Substitutions in a minibinder against D-aminoacyl-tRNA deacylase

A helical tryptophan marked one side of the chosen site on bacterial D-aminoacyl-tRNA deacylase, an enzyme that removes D-amino acids from mischarged tRNA. The site also took in a β-strand and several loops. All structures and binding outcomes described here came from computation, with no experiment to support them.

Target sequence: MRVIVQRVLSASVASGDESAVHIGPGLLVLSGIAPADDQAALGWMCRKVVNLRIFDDEAGRMNRSVKDIGGEILLVSQFTLYSDVSSGNRPGFSGAAGYDIAKPLFEKFHQMVQQEMERPVATGWYGEHMQVALVNDGPVTLIIDSPTRS

Starting binder, 84 residues: GSKFARFRIRLDEESVKSREEALRAVEELIRRVREAVREGKTDIEVIIEYEELPEVAEAFDEAVARVMKIAKGRNLIIIIQPPQ

Predicted structure:
């Protein structure tokens, strides 16, 4: 599993005529599912996303998680995180799971992140064309791959 | 000179044998990142190759938190991935 985590002052997602979903200070999390991903990979990623200490405390030290600051998470599916351009300018995406595998795992990941946060986690519309807007706070971007089983 | 600096730390069974060794590796990383900031680097990339082991869990959290603090105000990318 691969995610991109961006620390934001705000973020939103819209699709077609749907009203936009908005968050304030927190994290925008773009997620891609690989075919071999299982509950262990999802759990590991969930704990990292929620518990990474990337927010300042009162002393200006980077000691607080998004949960500790009462922040929000916007979770968006993004299979193109597995883009491969090593052989040309046309991206390949063979590292990403197909829709029928990826959608249930993404929905499971959303529920796991929501459970760990102990509050609602915003999300978009799986498989739809979406417009994602954000104000990155930093900028700060983390690219996280889940451990492989060995 | 270059405005870009890249750093790599391995927190896995092969590279570190104890909690104390893992924390020392993080101290070395932090010293190098701080030096790059002092030299005026504007773009900082830190690659953390991480294996989920009890011995390295604290070091992993410290690496992320301290890099974020030192590189505050820089263009920062942290890549967390399995050992390559």
């Amino acid at each position: 599993m691969r995610v991109i985590v961006q620390r934001v002052l705000s973020a939103s997602v819209a699709s077609g005529d749907e009203s936009a979903v908005h968050i304030g200070p927190g994290l925008l999390v773009l997620s891609g599912i690989a075919p071999a991903d299982d509950q262990a990979a999802l759990g590991w990623m969930c704990r990292k996303v929620v518990n990474l200490r990337i927010f300042d405390d009162e002393a200006g030290r980077m000691n607080r998680s998004v949960k500790d600051i009462g922040g929000e998470i916007l979770l968006v599916s993004q299979f193109t995180l597995y883009s491969d351009v090593s052989s040309g300018n046309r991206p390949g995406f063979s590292g990403a799971a197909g829709y029928d595998i990826a959608k249930p795992l993404f929905e499971k990941f959303h529920q796991m992140v929501q459970q760990e946060m102990e509050r609602p986690v915003a999300t978009g519309w799986y498989g739809e064309h979406m417009q994602v807007a954000l104000v990155n706070d930093g900028p700060v971007t983390l690219i996280i791959d889940s451990p492989t089983r060995s | 000179g270059s405005k870009f600096a890249r750093f790599r730390i391995r927190l896995d069974e092969e590279s570190v044998k104890s909690r104390e060794e893992a924390l020392r590796a993080v101290e070395e990383l932090i010293r190098r990142v701080r030096e790059a900031v002092r030299e005026g680097k504007t773009d900082i990339e830190v690659i953390i190759e991480y294996e989920e082991l009890p011995e390295v869990a604290e070091a992993f959290d410290e690496a992320v938190a301290r890099v974020m603090k030192i590189a505050k105000g820089r263009n920062l990318i942290i890549i967390i991935q399995p050992p390559q």

In the starting model, the binder's third strand paired with target residues T141 to D145. Its second helix lay against target K48, L52, R53 and I54, while binder Y50 and E52 met the tryptophan, target W44. Each variant was made from the best design so far, called the parent sequence, and compared with it.

Variant 1. R66E reversed a charge in the binder's second helix, where the arginine had no consistent contact with the target. With the parent sequence as the baseline, predicted affinity stayed about level. The glutamate found no partner either, suggesting that this position lay outside the interface. R66 was retained.

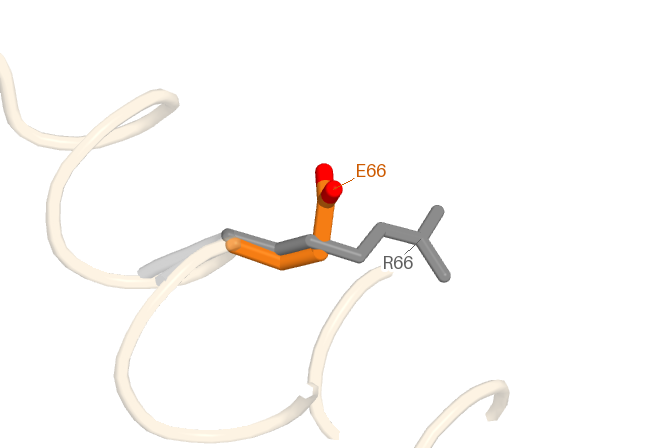
Binder R66E, with the old side chain gray and the new one orange; target residues, blue in the other close-ups, are too distant to be drawn. Dashes in these pictures mark polar contacts in a single prediction; some don't hold up in repeat predictions, and the text doesn't count them.

Variant 2. L76D placed an acid in the binder's third strand, where leucine had only grazed target P139, V140 and T141. Modelled binding was weaker than that of the parent sequence. The variant could not be placed reliably on the target, perhaps because a carboxylate was costly to shield from water beside nonpolar P139 and V140. L76 stayed.

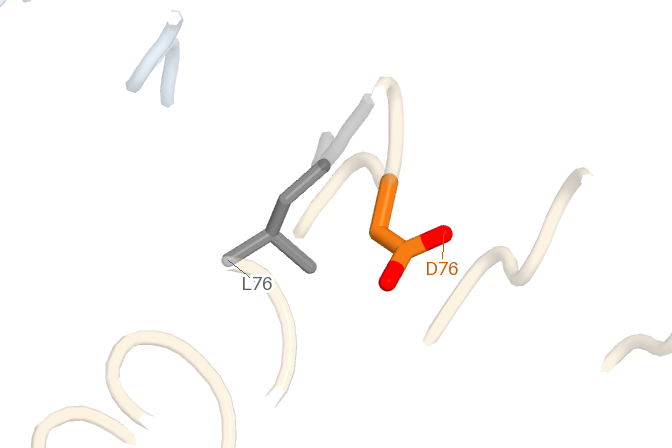
Binder L76D, with no target residue near enough to be drawn.

Variant 3. M68F+I80F introduced two aromatic rings. Binder M68 had rested against target I54, M62 and V140, while binder I80 had touched target I144 and formed backbone hydrogen bonds with I143 and D145. The predicted advantage went to the parent sequence. No dependable binding geometry emerged. Either ring might have crowded the interface, but their effects could not be separated, and both were dropped.

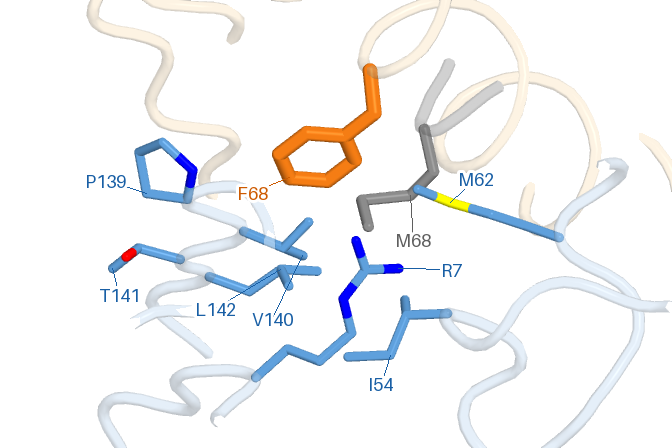
Binder M68F with target R7, I54, M62 and P139 to L142.

Variant 4. I78Q altered the middle of the binder's pairing strand, where isoleucine had lain against target L142 and shared backbone hydrogen bonds with T141 and I143. This variant was expected to bind more weakly than the parent sequence. Its position on the target was uncertain. Glutamine could in principle make the same backbone bonds, so the likelier problem was a polar amide beside the target leucine. I78 was kept.

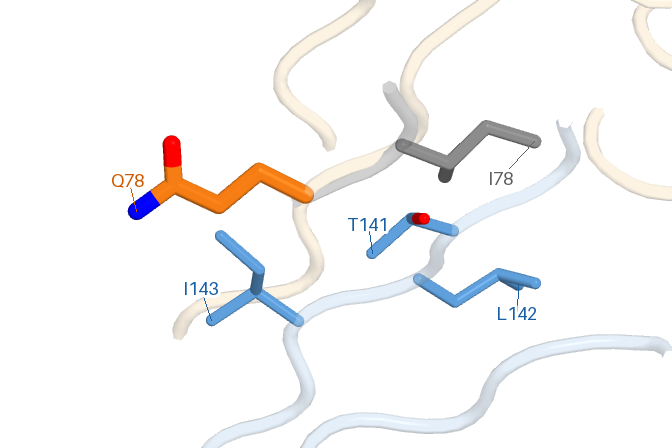
Binder I78Q, overlaid on the earlier design's pose, with target T141, L142 and I143.

Variant 5. F60Y+K69T changed two residues of the binder's second helix. F60 had leaned on target K48 and L52, and K69 had hydrogen-bonded to the backbone of target G60. The model indicated that the variant probably bound less strongly, and it gave no trustworthy placement. Tyrosine added a hydroxyl to a largely nonpolar contact, and threonine lacked lysine's reach; either could have been responsible. Neither was adopted.

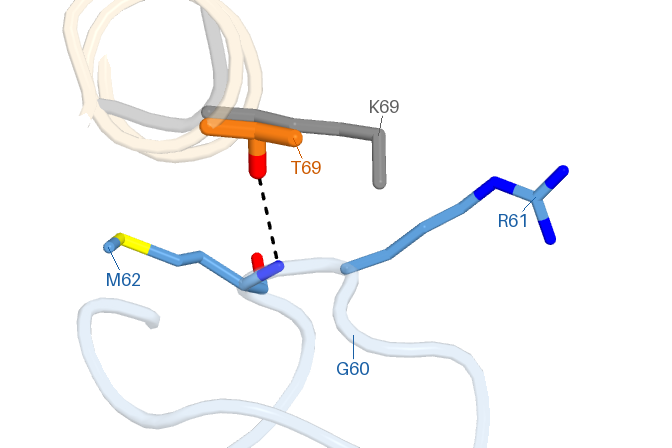
Binder K69T with target G60, R61 and M62.

Variant 6. I80R put a long, charged side chain where the binder's isoleucine had contacted target I144, with its backbone bonded to I143 and D145. Relative to the parent sequence, it lowered predicted affinity. The complex was poorly defined. Arginine was plausibly both too large and too polar for this hydrophobic spot, and it was discarded.

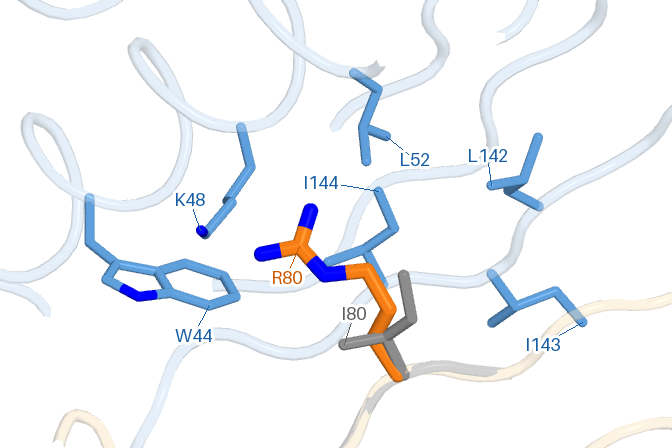
Binder I80R, overlaid on the earlier design's pose, with target W44, K48, L52 and L142 to I144.

Variant 7. I79M exchanged a branched side chain for a flexible one at the binder's contact with target I143. Computed binding was on par with that of the parent sequence. Methionine kept that contact, although binder V64 lost its contact with target L52. Branching appeared unnecessary at position 79, but the parent sequence remained unchanged.

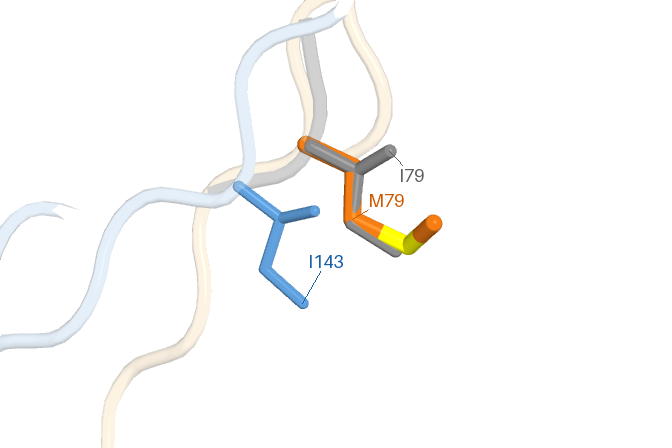
Binder I79M with target I143.

Variant 8. Y50P+I77L altered the binder's second and third strands. Y50 had sat against target W44 and K48, whereas I77 had merely brushed T141 and I143. The binding prediction favored the parent sequence, and the variant had no well-defined placement. Proline removed both an aromatic ring and a backbone NH from a strand, making it the more obvious suspect, though neither substitution was tested alone. Both were set aside.

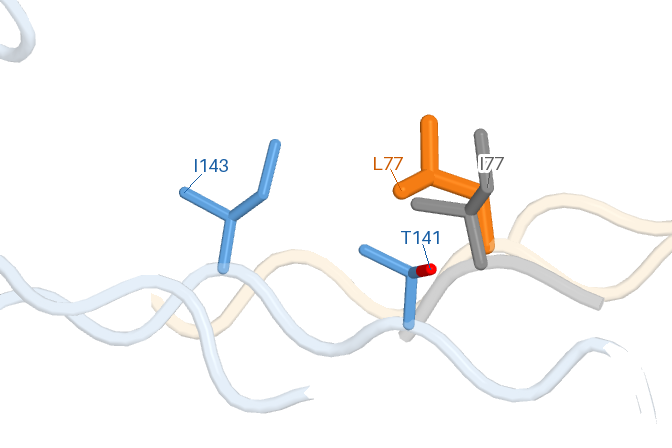
Binder I77L with target T141 and I143.

Variant 9. I78M returned to the binder residue that touched target L142 and paired with T141 and I143. The variant was expected to bind about as tightly as the parent sequence. Methionine preserved both the side-chain contact and the backbone bonds. Since glutamine is of similar length, this suggested that hydrophobicity mattered more than exact shape here. With no gain, I78 stayed.

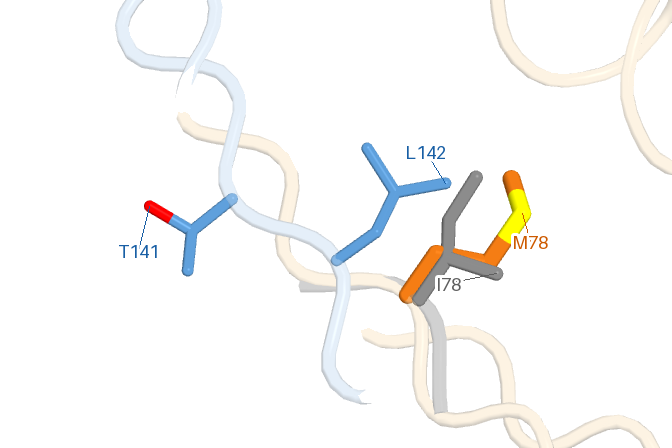
Binder I78M with target T141 and L142.

Variant 10. I80T shortened the binder side chain that lay on target I144, where the backbone paired with I143 and D145. By prediction, this variant probably bound less strongly. It could not be positioned with confidence. Threonine kept the β-branching that suits strands but offered less nonpolar surface and added a hydroxyl, so strand preference alone seemed insufficient. I80 was retained.

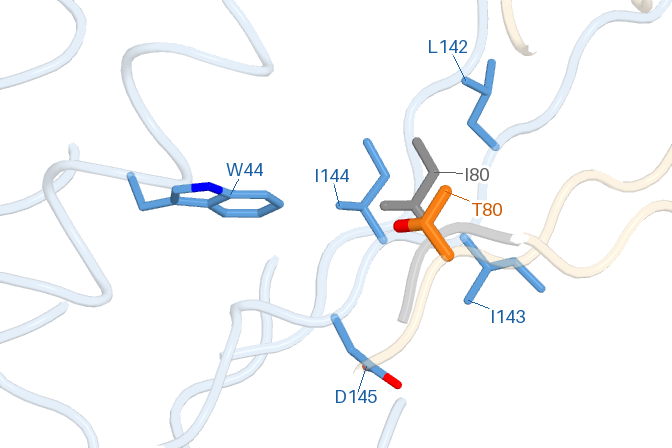
Binder I80T with target W44 and L142 to D145.

Variant 11. K72P replaced a binder loop lysine that had formed a salt bridge with target D56. Predicted affinity remained near the baseline of the parent sequence. Proline made no lasting target contact, but binder K69 took up a salt bridge with D56 and also settled against target M62. That exchange may have offset the loss. The substitution was not carried forward.

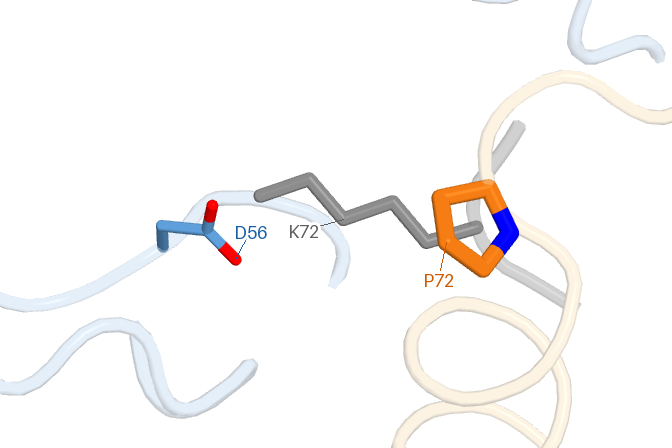
Binder K72P with target D56.

Variant 12. Q81N removed a methylene near the end of the binder's third strand, where glutamine had only lightly touched target D145. Modelled binding was weaker than that of the parent sequence, with no reliable arrangement of the complex. So faint a contact did not explain the result, although asparagine's lower preference for strands might have contributed. Q81 stayed.

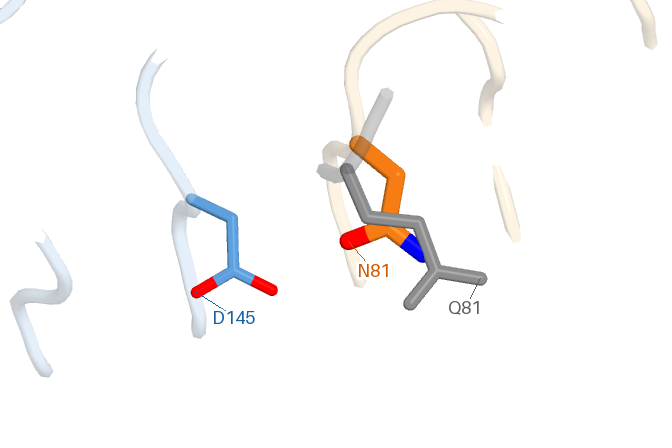
Binder Q81N with target D145.

Variant 13. E52D shortened an acidic residue in a binder loop. The glutamate had lain against target W44, hydrogen-bonded to it and formed a salt bridge with target R47. The predicted advantage went to the variant. Aspartate still touched W44 but made neither polar interaction, and contacts were also lost between binder M68 and target M62 and between binder P82 and target D145. These losses did not explain the gain, though they suggested that the salt bridge was dispensable. E52D entered the parent sequence.

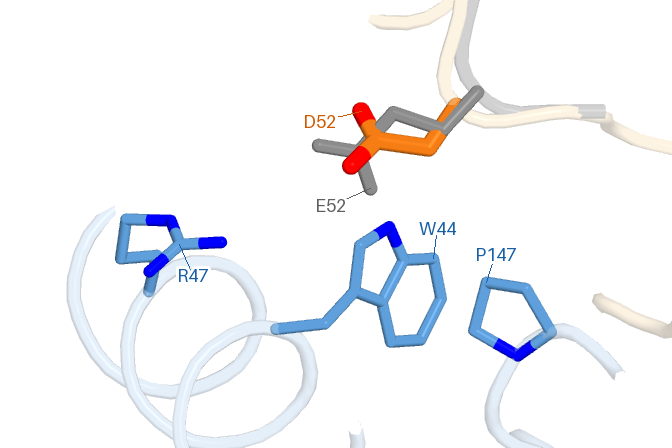
Binder E52D with target W44, R47 and P147.

Variant 14. I77T introduced a hydroxyl into the binder's pairing strand, at a residue that now only skimmed target T141. The variant was expected to bind more tightly than the parent sequence. Threonine made marginal contact with target T141 and I143, and binder M68 regained its contact with target M62. A small, polar, β-branched residue may have suited this lightly engaged position, although the contacts gave little explanation. I77T was carried forward.

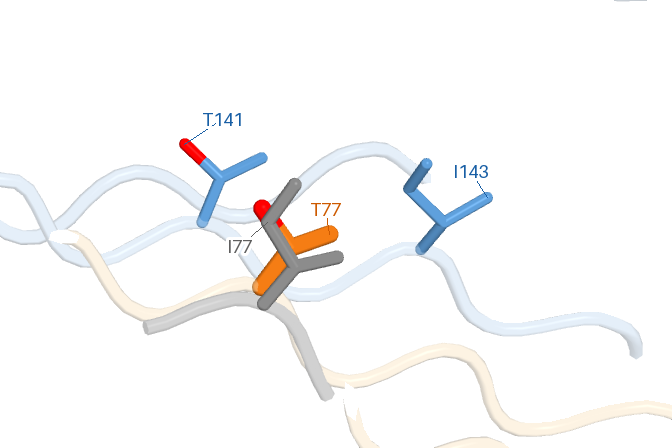
Binder I77T with target T141 and I143.

Variant 15. M68T shortened the binder helix residue that had spanned target I54, M62 and V140. By prediction, the variant probably bound far more strongly. Threonine touched only I54, but new contacts appeared around it. Binder A65 made a backbone hydrogen bond to target N63, binder K69 bonded to the backbone of target R61, and binder L76 came to rest on target V140. The smaller side chain may have let the helix and strand seat more closely, a reading compatible with the earlier loss when phenylalanine was included here. M68T joined the parent sequence.

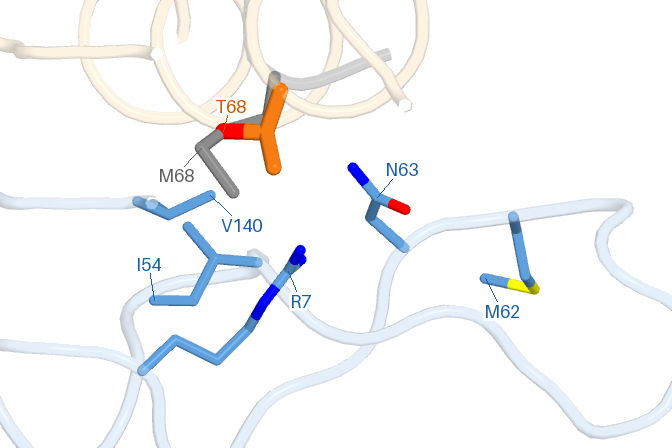
Binder M68T with target R7, I54, M62, N63 and V140.

Variant 16. D52N+F60I neutralized the binder loop residue lying against target W44 and P147, and trimmed the helix residue resting on target K48. Together they raised predicted affinity above that of the parent sequence. Binder N52 kept only the P147 contact, and I60 scarcely reached K48. Binder Y50, however, gained contact with target P147 and a hydrogen bond to the backbone of D145, while binder Q81 moved against D145. A closer fit at this end of the target strand may have accounted for the gain. Neither substitution could be credited alone, and both were kept.

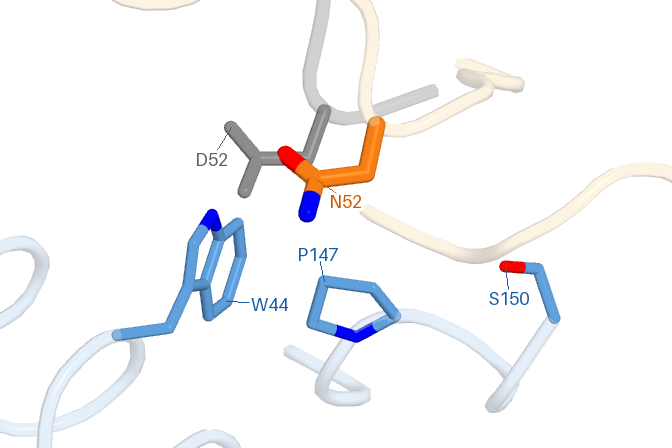
Binder D52N with target W44, P147 and S150.

Variant 17. V64I enlarged a binder helix residue that by now sat against target L142. Computed binding was about equal to that of the parent sequence. Isoleucine contacted target L52 instead, apparently trading one hydrophobic partner for another without net benefit. V64 was retained.

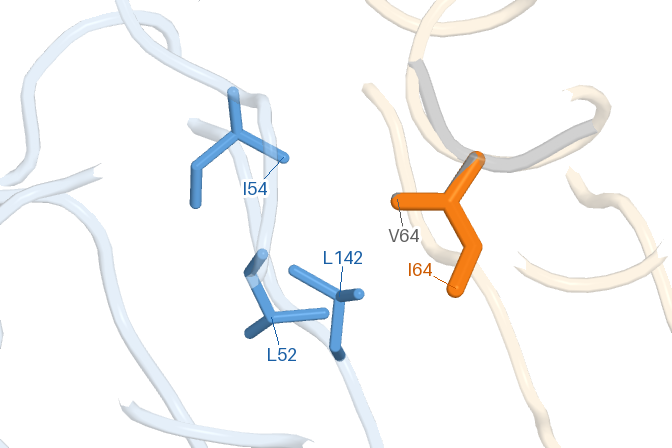
Binder V64I with target L52, I54 and L142.

Variant 18. L76S changed a binder residue that now lay on target V140 and made backbone hydrogen bonds with P139 and T141. The predicted advantage lay with the parent sequence. Serine preserved the backbone bonds but lost the V140 contact, which binder T68 picked up. As with aspartate earlier, removing leucine's nonpolar bulk seemed costly, here even with the strand pairing intact. L76 stayed.

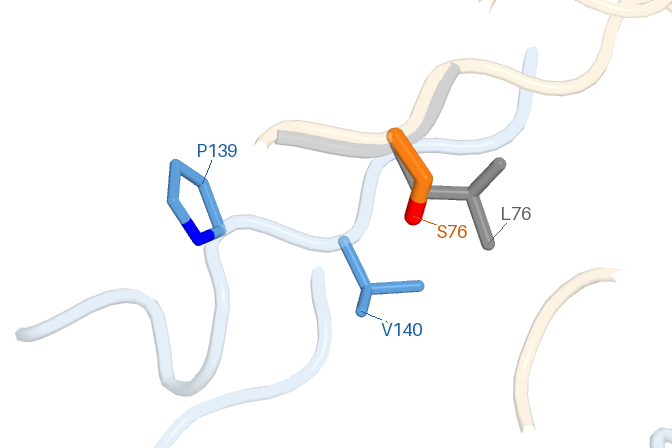
Binder L76S with target P139 and V140.

Variant 19. I79K placed a charge at the binder's contact with target I143. The variant was expected to bind about as tightly as the parent sequence. Lysine maintained the contact, presumably through its methylenes while the amino group stayed in water. Like methionine before it, it pointed to a tolerant position, and it was not adopted.

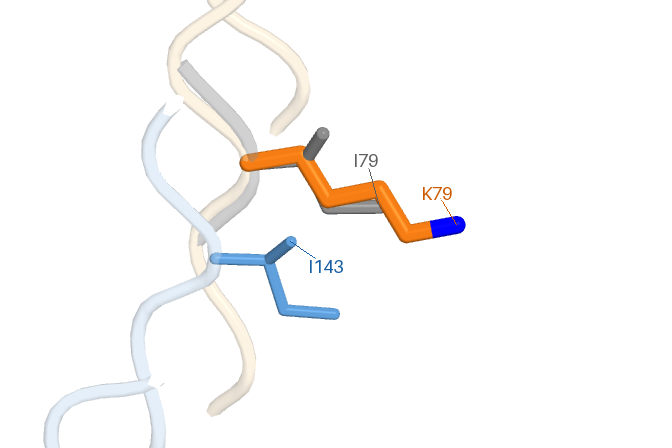
Binder I79K with target I143.

The best design overall was variant 16, which carried E52N+F60I+M68T+I77T relative to the start. It was predicted to bind far more strongly than the starting binder, with a confidently modelled interface.

Final binder: GSKFARFRIRLDEESVKSREEALRAVEELIRRVREAVREGKTDIEVIIEYENLPEVAEAIDEAVARVTKIAKGRNLTIIIQPPQ

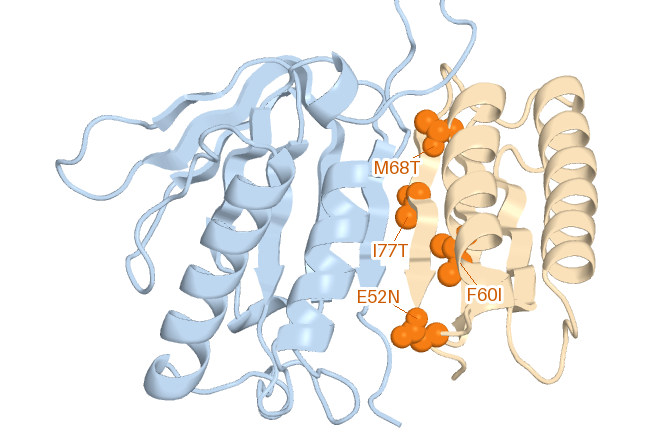
The whole final complex, with the target pale blue, the binder pale orange and side chains that differ from the start as orange spheres.

The predictions favored a binder built around strand pairing, with the backbones of binder L76, I78 and I80 bonded along target P139 to D145. Those positions called for hydrophobic side chains: leucine against target V140, isoleucine or methionine against L142, and isoleucine against I144. Every polar or charged replacement at these three weakened predicted binding. The intervening binder positions were more permissive, with threonine favored at 77 and methionine or lysine tolerated at 79. Glutamine was preferable to asparagine at 81.

On the binder helix, the predictions favored a small threonine at 68 against target I54, and accepted valine or isoleucine at 64. Binder Y50 lay against target W44 and P147 in the best model, which also had the smaller N52 and I60, adopted as a pair. Binder K69 bonded to the backbone of target G60 and R61, and binder D61, E62 and K72 formed salt bridges with target K48, R53 and D56, respectively. Giving up the original salt bridges at binder positions 52 and 72 carried no predicted cost. The main things to avoid were polar groups on the strand's hydrophobic face and methionine's length at 68, along with, on the evidence of paired substitutions only, aromatic bulk at 68 or 80 and proline at 50.